# Side-chain recognition between a minibinder and a DUF2867 protein

The target was a DUF2867 domain-containing protein from Pseudomonadota, possibly a single domain of it: MDLDRLYLPHWQFSEHHQRLIDAPAAAVLDAVEDLLRFDDPLVRAFLVLREAPGRLAGLLGRRNDLAGRPRFGLHEFTRLERRADQAIAYGLVGRFWRADFALERIADGEHFRCYDQPGVAKLVLCFRCTPSASGTLLHTETRVFCPDRASRLRFTPYWLAIRPVSGLIRRRLLAGIERRLG

The starting design was a 65-residue minibinder: NKLGVSREELRAMFLRMVRFNVPEIYLGDPQGLSPEEIERKMKAMMAVLEPLVDKTVDEVFAAAQ

Modelled complex:
């Protein structure tokens, strides 16, 4: 069973990218894990600007949970599962439309899969390899499921606002993997 | 440049992202604010945030060099 289907069988939002990489699948997935750990300037800029309105509102006296907290980073994702040279999945649960993301603590893939509380968005970031005549076709897909209508309505404008930058980040990641391995 | 977008394109993408997030974050639960009050607060916030967008765009392109 595909990791996307296992961890998030229902979803309302998705984003897909793919790129052909002239390398074995195991090397491709190892590079994915390595590059996700790097402090990428575009990712940093996205996070700085994503948090800026909330931090500014805090300075002007509006209370929120963002004040004093470390900047959100990729370390907040839970590594759900890696299937050798086939796929790897990461998960995140929270109220992403909020200034502080209101992330839920998710221990592992089972906790993520069984999490069923309303009022959140569940996100899976998956990387999957399929064979090609000239190498490995690397797929990346983000799926987001909101269990309740109120959460879906709140998440929708957030998704639309961040989607173009997310797409650029994903295309840059895939190109970086190709440059590293090719 | 290695980004695949122009400086102007990246700036526009970031401004759109920031502008849509400002009402969600700042007003979260609108507490009876009129459309005029919302517009005034948005304008004040964007006056601070637009220079930050310009600065971060410059930093991204400098790092891509």
């Amino acid at each position: 069973m595909d990791l996307d289907r296992l961890y998030l069988p229902h979803w309302q939002f998705s984003e897909h990218h793919q790129r052909l990489i002239d390398a074995p699948a195991a090397a491709v997935l190892d590079a994915v894990e390595d590059l996700l750990r790097f402090d990428d300037p575009l990712v940093r800029a996205f996070l700085v600007l994503r948090e800026a309105p909330g931090r500014l509102a805090g300075l002007l006296g509006r209370r929120n949970d963002l004040a004093g907290r470390p900047r959100f980073g990729l370390h907040e994702f839970t590594r759900l599962e890696r299937r050798a040279d086939q796929a790897i999945a990461y998960g995140l649960v929270g109220r992403f439309w909020r200034a502080d993301f209101a992330l839920e603590r998710i221990a592992d893939g089972e906790h993520f899969r069984c999490y069923d509380q309303p009022g959140v968005a569940k996100l899976v970031l998956c990387f999957r390899c399929t064979p090609s005549a000239s190498g490995t076709l690397l797929h990346t897909e983000t799926r987001v499921f909101c269990p309740d209508r109120a959460s879906r309505l709140r998440f929708t404008p957030y998704w639309l606002a961040i989607r173009p930058v997310s797409g650029l980040i994903r295309r840059r990641l895939l190109a970086g993997i190709e440059r590293r391995l090719g | 440049n290695k980004l695949g977008v122009s400086r102007e394109e990246l700036r526009a993408m970031f401004l759109r992202m920031v502008r849509f997030n400002v009402p969600e974050i700042y007003l979260g639960d609108p507490q009876g604010l009129s459309p005029e009050e919302i517009e005034r607060k948005m304008k004040a916030m964007m006056a601070v945030l637009e220079p930050l967008v310009d600065k971060t765009v410059d930093e991204v392109f400098a790092a891509a060099q």

The site was largely helical and hydrophobic, with target Pro41 to Leu60 forming one side and Pro157 to Arg172 the other. Target loops added Arg62, Trp97 and Ala99. The binder met this surface with two helices and adjoining loops.

All structures and effects on binding here are computational judgments of a modelled interface, not measurements. Each candidate was made from, and compared with, the current lead, initially the starting design.

## 1. V53M

Binder Val53, in the second helix, rested against target Leu49. With methionine there, predicted binding was reduced. The new side chain reached the same leucine, so the contacts do not explain the loss.

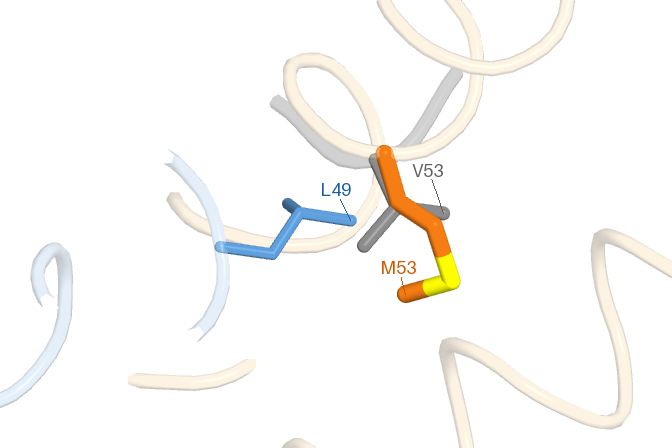
V53M beside target Leu49, with the old side chain gray, the new one orange and target residues blue. Throughout, dashed lines are the polar contacts of just the one model drawn; only those that persist from model to model count as bonds in the text.

## 2. T56R

Binder Thr56, a turn further along, also touched target Leu49. Replacing it with arginine left predicted binding unchanged. Arg56 extended to target Ala45 and Val48 as well, but the cost of bringing a charge near nonpolar residues may have offset the wider coverage.

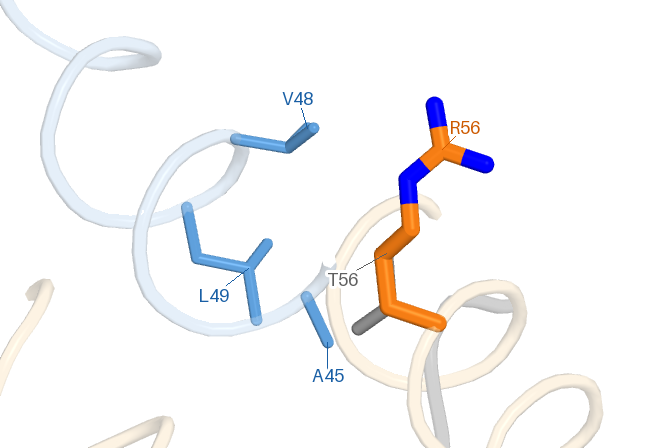
T56R with target Ala45, Val48 and Leu49.

## 3. V60L

Binder Val60, late in the second helix, lay against target Leu42. The leucine candidate scored level with the current lead. Leu60 added target Pro41 and Ala45, while binder Ala63 and Phe14 lost their respective contacts with those residues, suggesting that coverage was mostly redistributed.

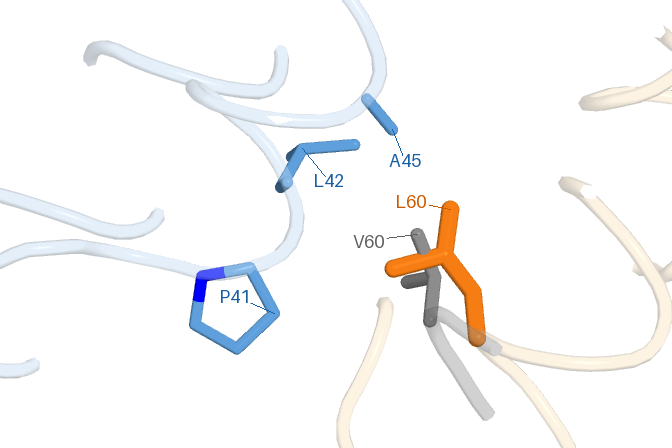
V60L with target Pro41, Leu42 and Ala45.

## 4. L49V

Binder Leu49, in the second helix, nestled among target Ala52, Pro53 and Leu56. Its replacement by valine was disfavored by the calculation. Val49 made no consistent contact with the target, probably because it was too short to reach this nonpolar patch.

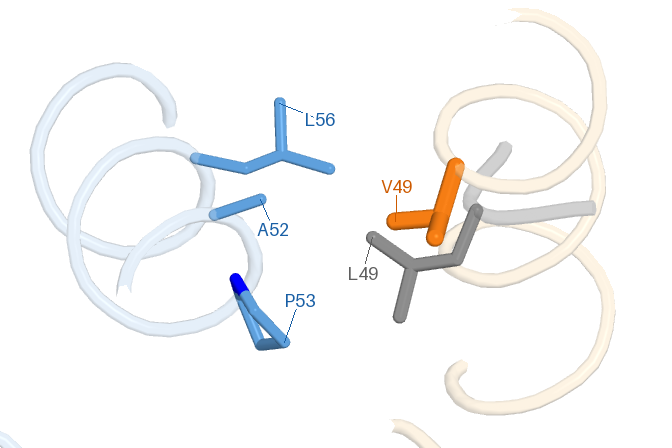
L49V with target Ala52, Pro53 and Leu56.

## 5. Y26A

Binder Tyr26, at the end of the first helix, leaned on target Ala57. Trimming it to alanine made no appreciable difference to predicted binding. Ala26 touched target Pro53 instead, and the aromatic ring appeared dispensable.

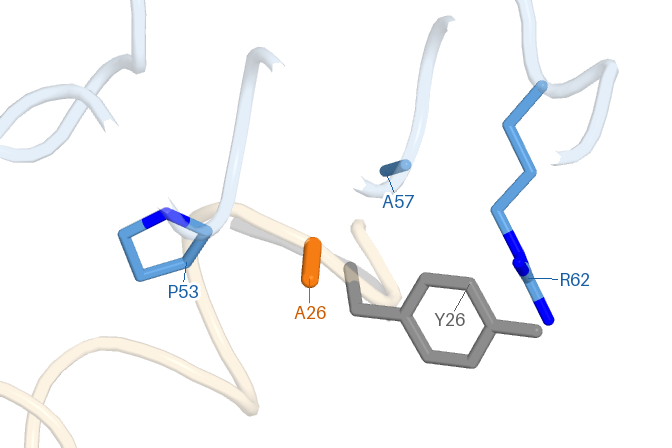
Y26A with target Pro53, Ala57 and Arg62.

## 6. L10H + F20N

In the binder's first helix, Leu10 grazed target Leu42 and Leu168, and Phe20 lay against target Ala161. Introducing histidine and asparagine brought a large predicted loss. The candidate could not be placed reliably on the target. Polar groups may have disrupted the helix's hydrophobic face or the fold itself, but neither replacement was tested alone.

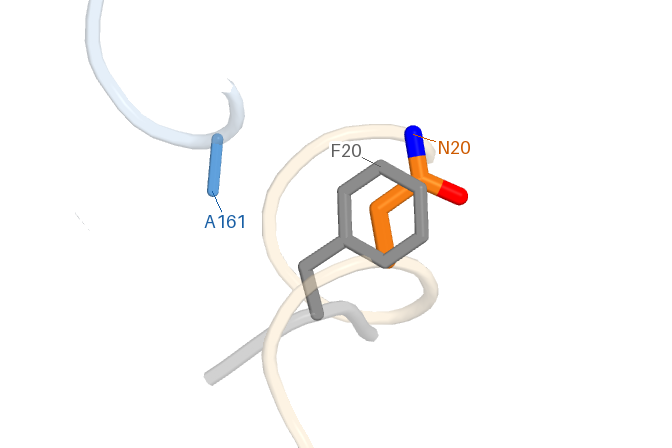
F20N near target Ala161, with the candidate superimposed on the earlier design's pose.

## 7. L3F + L49A

Binder Leu3, in the N-terminal loop, touched target Arg172, while binder Leu49 met target Ala52, Pro53 and Leu56. The candidate with phenylalanine and alanine scored below the current lead. Phe3 kept the arginine contact, but Ala49 only brushed target Pro53. Shortening position 49 was a plausible cause, as with valine, although Phe3 may have contributed.

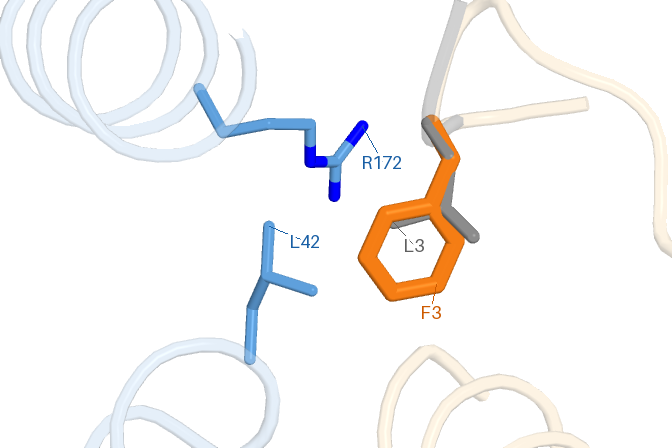
L3F with target Leu42 and Arg172.

## 8. I25V

Binder Ile25, in the first helix, contacted target Pro53 and Ala99 and formed a backbone hydrogen bond with target Arg62. With valine, predicted binding was unchanged. Val25 preserved these interactions and added target Gly54, so the smaller branched side chain seemed sufficient.

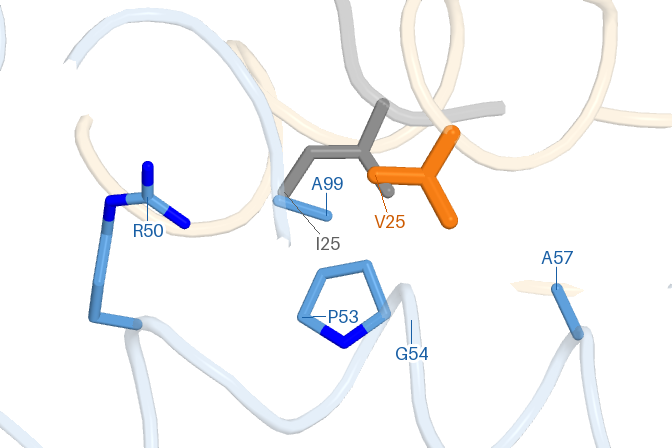
I25V with target Arg50, Pro53, Gly54, Ala57 and Ala99.

## 9. V22I + L49G

Binder Val22, in the first helix, shared target Pro53 with binder Leu49, which also touched target Ala52 and Leu56. Replacing them with isoleucine and glycine gave a predicted loss. Neither new residue held a lasting target contact, and binder Ile25 and Met45 also left the proline. Glycine removes the side chain and tends to destabilize helices, but its effect could not be separated from that of V22I.

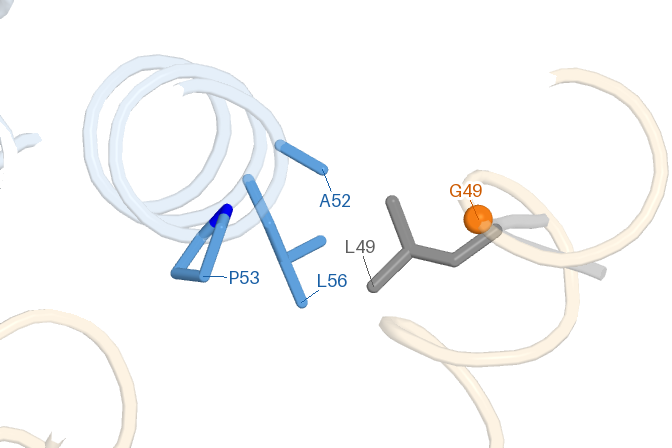
L49G with target Ala52, Pro53 and Leu56.

## 10. E24A

Binder Glu24, in the first helix, lay against target Trp97. The alanine replacement improved predicted binding, and this candidate became the current lead.

Ala24 scarcely reached the tryptophan. Elsewhere, binder Arg16 gained a hydrogen bond to the backbone of target Leu160, and binder Gln31 met target Arg62, though some nonpolar contacts lapsed. Removing a carboxylate from beside an aromatic ring may have lowered the cost of shedding water, and alanine also suits a helix.

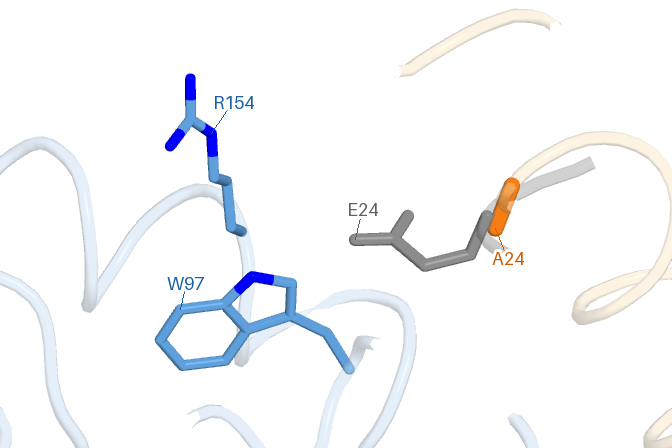
E24A with target Trp97 and Arg154.

## 11. N21F

Binder Asn21, in the first helix, touched target Pro53 and hydrogen-bonded to the backbone of target Arg50. Phenylalanine was favored by the calculation, and the current lead now carried E24A + N21F.

The ring gave up the hydrogen bond but contacted target Arg50, Pro53, Tyr158 and Ile162, bridging the two sides of the site. Burying nonpolar surface there probably outweighed the lost polar interaction.

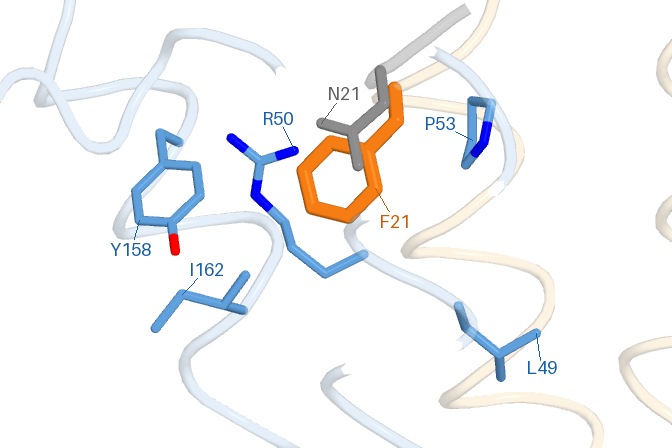
N21F with target Leu49, Arg50, Pro53, Tyr158 and Ile162.

## 12. M45F + L49I

In the second helix, binder Met45 stretched across target Pro53, Leu56, Ala57 and Leu60, next to binder Leu49 on target Ala52, Pro53 and Leu56. With phenylalanine and isoleucine, predicted binding was sharply reduced.

Phe45 retained only target Leu56, Ile49 just skimmed target Ala52, and binder Ile25 lost its hydrogen bond to target Arg62. Both replacements were hydrophobic, so shape was the likelier problem, though their individual effects remained unresolved.

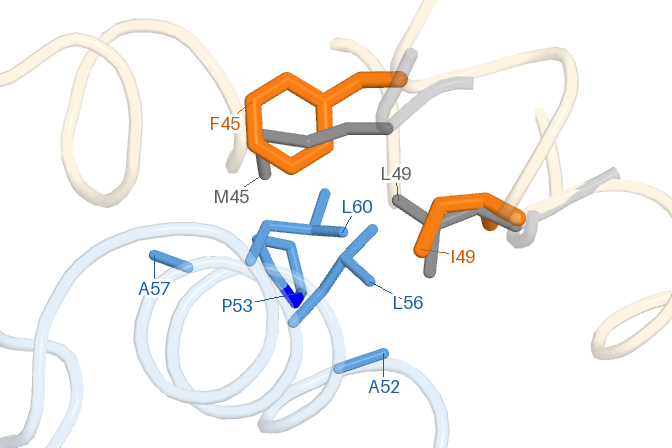
M45F + L49I with target Ala52, Pro53, Leu56, Ala57 and Leu60.

## 13. A44M

Binder Ala44, in the second helix, made glancing contact with target Leu60. The methionine candidate scored about the same as the current lead. Its contact remained marginal, suggesting that extra length at this edge buried little surface.

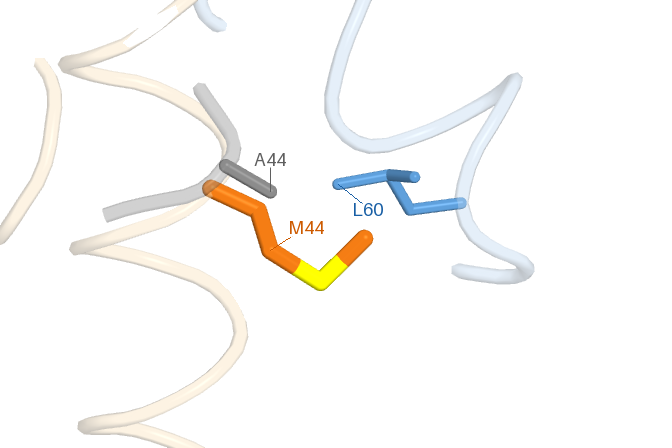
A44M beside target Leu60.

## 14. P23A + T56I

Binder Pro23, in the first helix, had no persistent target contact, while binder Thr56 by now touched target Ala45 and Leu49. Alanine and isoleucine together produced a predicted gain, and both were carried into the current lead.

Ala23 stayed off the target, whereas Ile56 added target Val48. The hydrogen bond from binder Arg16 to target Leu160, lost with N21F, returned. Isoleucine covered the same residues as the earlier arginine but without a charge, and removing proline may have steadied the first helix. Either replacement, or both, could account for the gain.

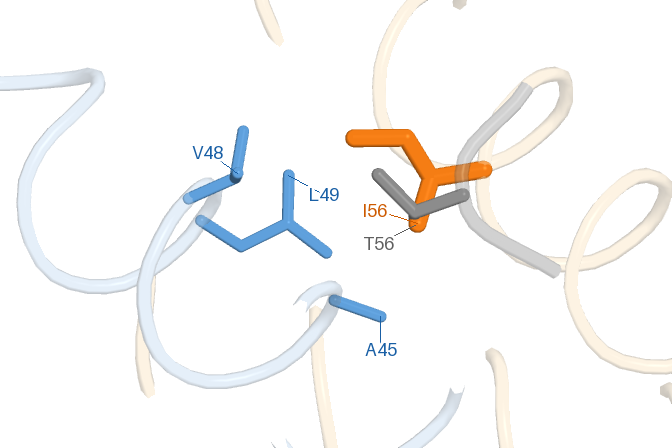
T56I with target Ala45, Val48 and Leu49.

## 15. L49A + L52I

Binder Leu49 sat on target Ala52, Pro53 and Leu56, and binder Leu52, a turn away, touched target Leu49. The candidate with alanine and isoleucine scored far below the current lead. Ala49 lost hold of the target, and Ile52 switched to target Leu56. That shift apparently failed to compensate for the missing leucine, and may have carried its own cost.

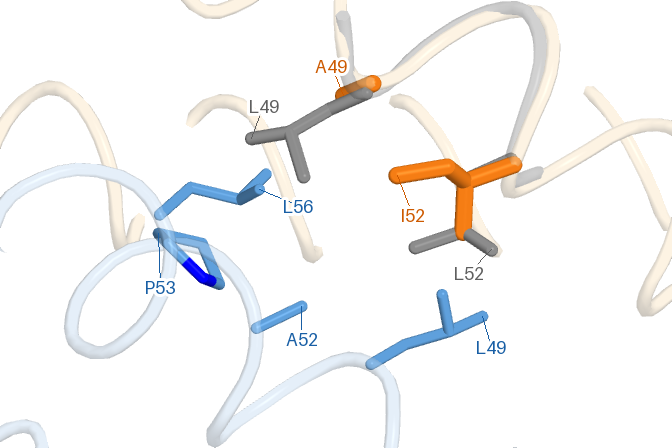
L49A + L52I with target Leu49, Ala52, Pro53 and Leu56.

## 16. F21L

In the current lead, binder Phe21 contacted target Arg50, Pro53, Arg98, Ala99 and Tyr158. Leucine left predicted binding essentially unchanged, and phenylalanine was retained. Leu21 still spanned target Arg50, Pro53 and Tyr158, suggesting that hydrophobic bulk mattered more here than aromaticity.

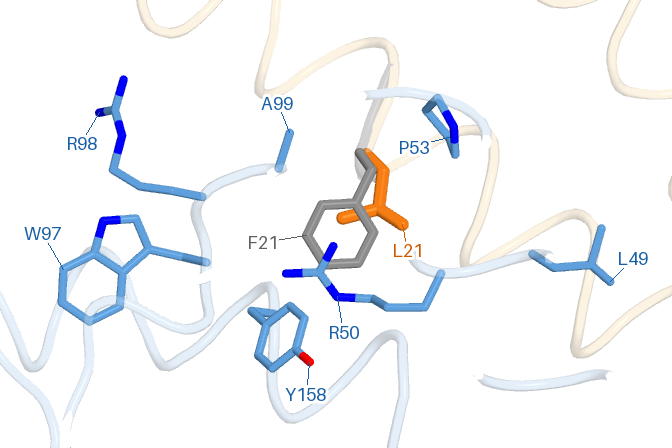
F21L with target Leu49, Arg50, Pro53, Trp97, Arg98, Ala99 and Tyr158.

## 17. L49W

Binder Leu49, still against target Ala52, Pro53 and Leu56, was replaced by tryptophan. The calculation strongly disfavored this candidate. Trp49 kept target Ala52 and Pro53 but exchanged target Leu56 for target Leu49, which binder Met17 no longer touched. The bulky ring probably crowded its neighbors, so this position seemed to limit size in both directions.

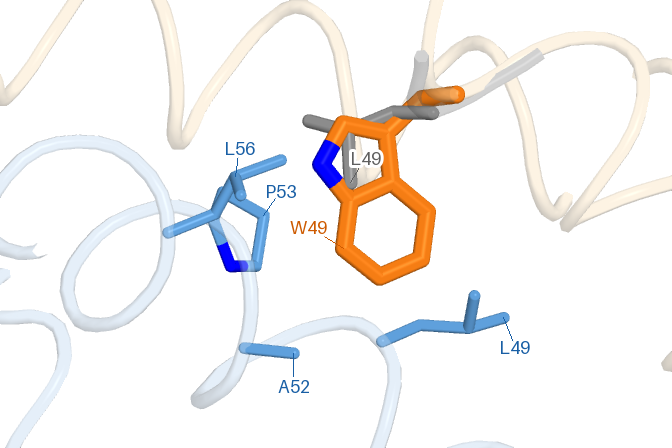
L49W with target Leu49, Ala52, Pro53 and Leu56.

## 18. D29G

Binder Asp29, in the loop between the helices, formed a salt bridge and a backbone hydrogen bond with target Arg62. Replacing it with glycine reduced predicted binding. Gly29 made neither interaction and only grazed the arginine. Losing the charge pair, perhaps along with a looser loop, was the likely reason.

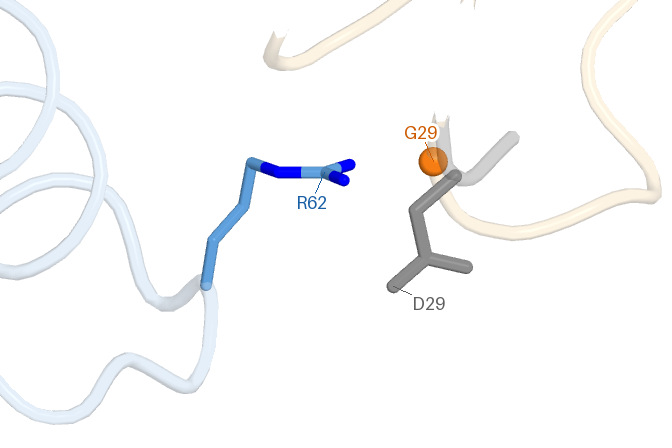
D29G beside target Arg62.

## The final design and the target's preferences

The best design carried N21F + P23A + E24A + T56I. It scored far above the starting design, with a confidently predicted interface: NKLGVSREELRAMFLRMVRFFVAAIYLGDPQGLSPEEIERKMKAMMAVLEPLVDKIVDEVFAAAQ

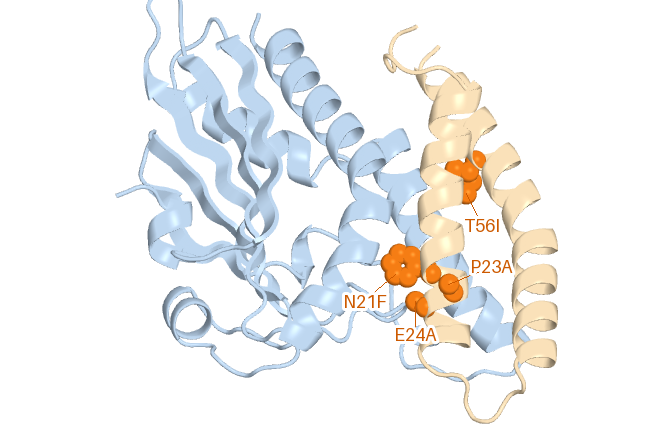
The final complex, with the target pale blue, the binder pale orange and side chains that differ from the start as orange spheres.

The predictions favor a closely fitted hydrophobic face around target Leu49 and Pro53. Binder position 49 preferred leucine, reaching target Ala52, Pro53 and Leu56, and every candidate that altered it scored lower. Position 21 favored a large nonpolar residue, phenylalanine or leucine, between target Arg50, Pro53 and Tyr158. Position 25 accepted isoleucine or valine, and position 53 preferred valine to methionine.

Binder Met13, Phe14 and Met17 also covered the hydrophobic site, although they were never varied. Leu10, Phe20 and Met45 seem prudent to keep, on the evidence of paired replacements only.

Around this core, the calculations favor aspartate at binder position 29 to pair with target Arg62, alanine over glutamate at 24 near target Trp97, and Ala23 together with Ile56. They argue against shrinking or enlarging binder Leu49, making positions 10 and 20 both polar, or giving up the salt bridge. Extra bulk at binder positions 44 and 60 offered no predicted benefit.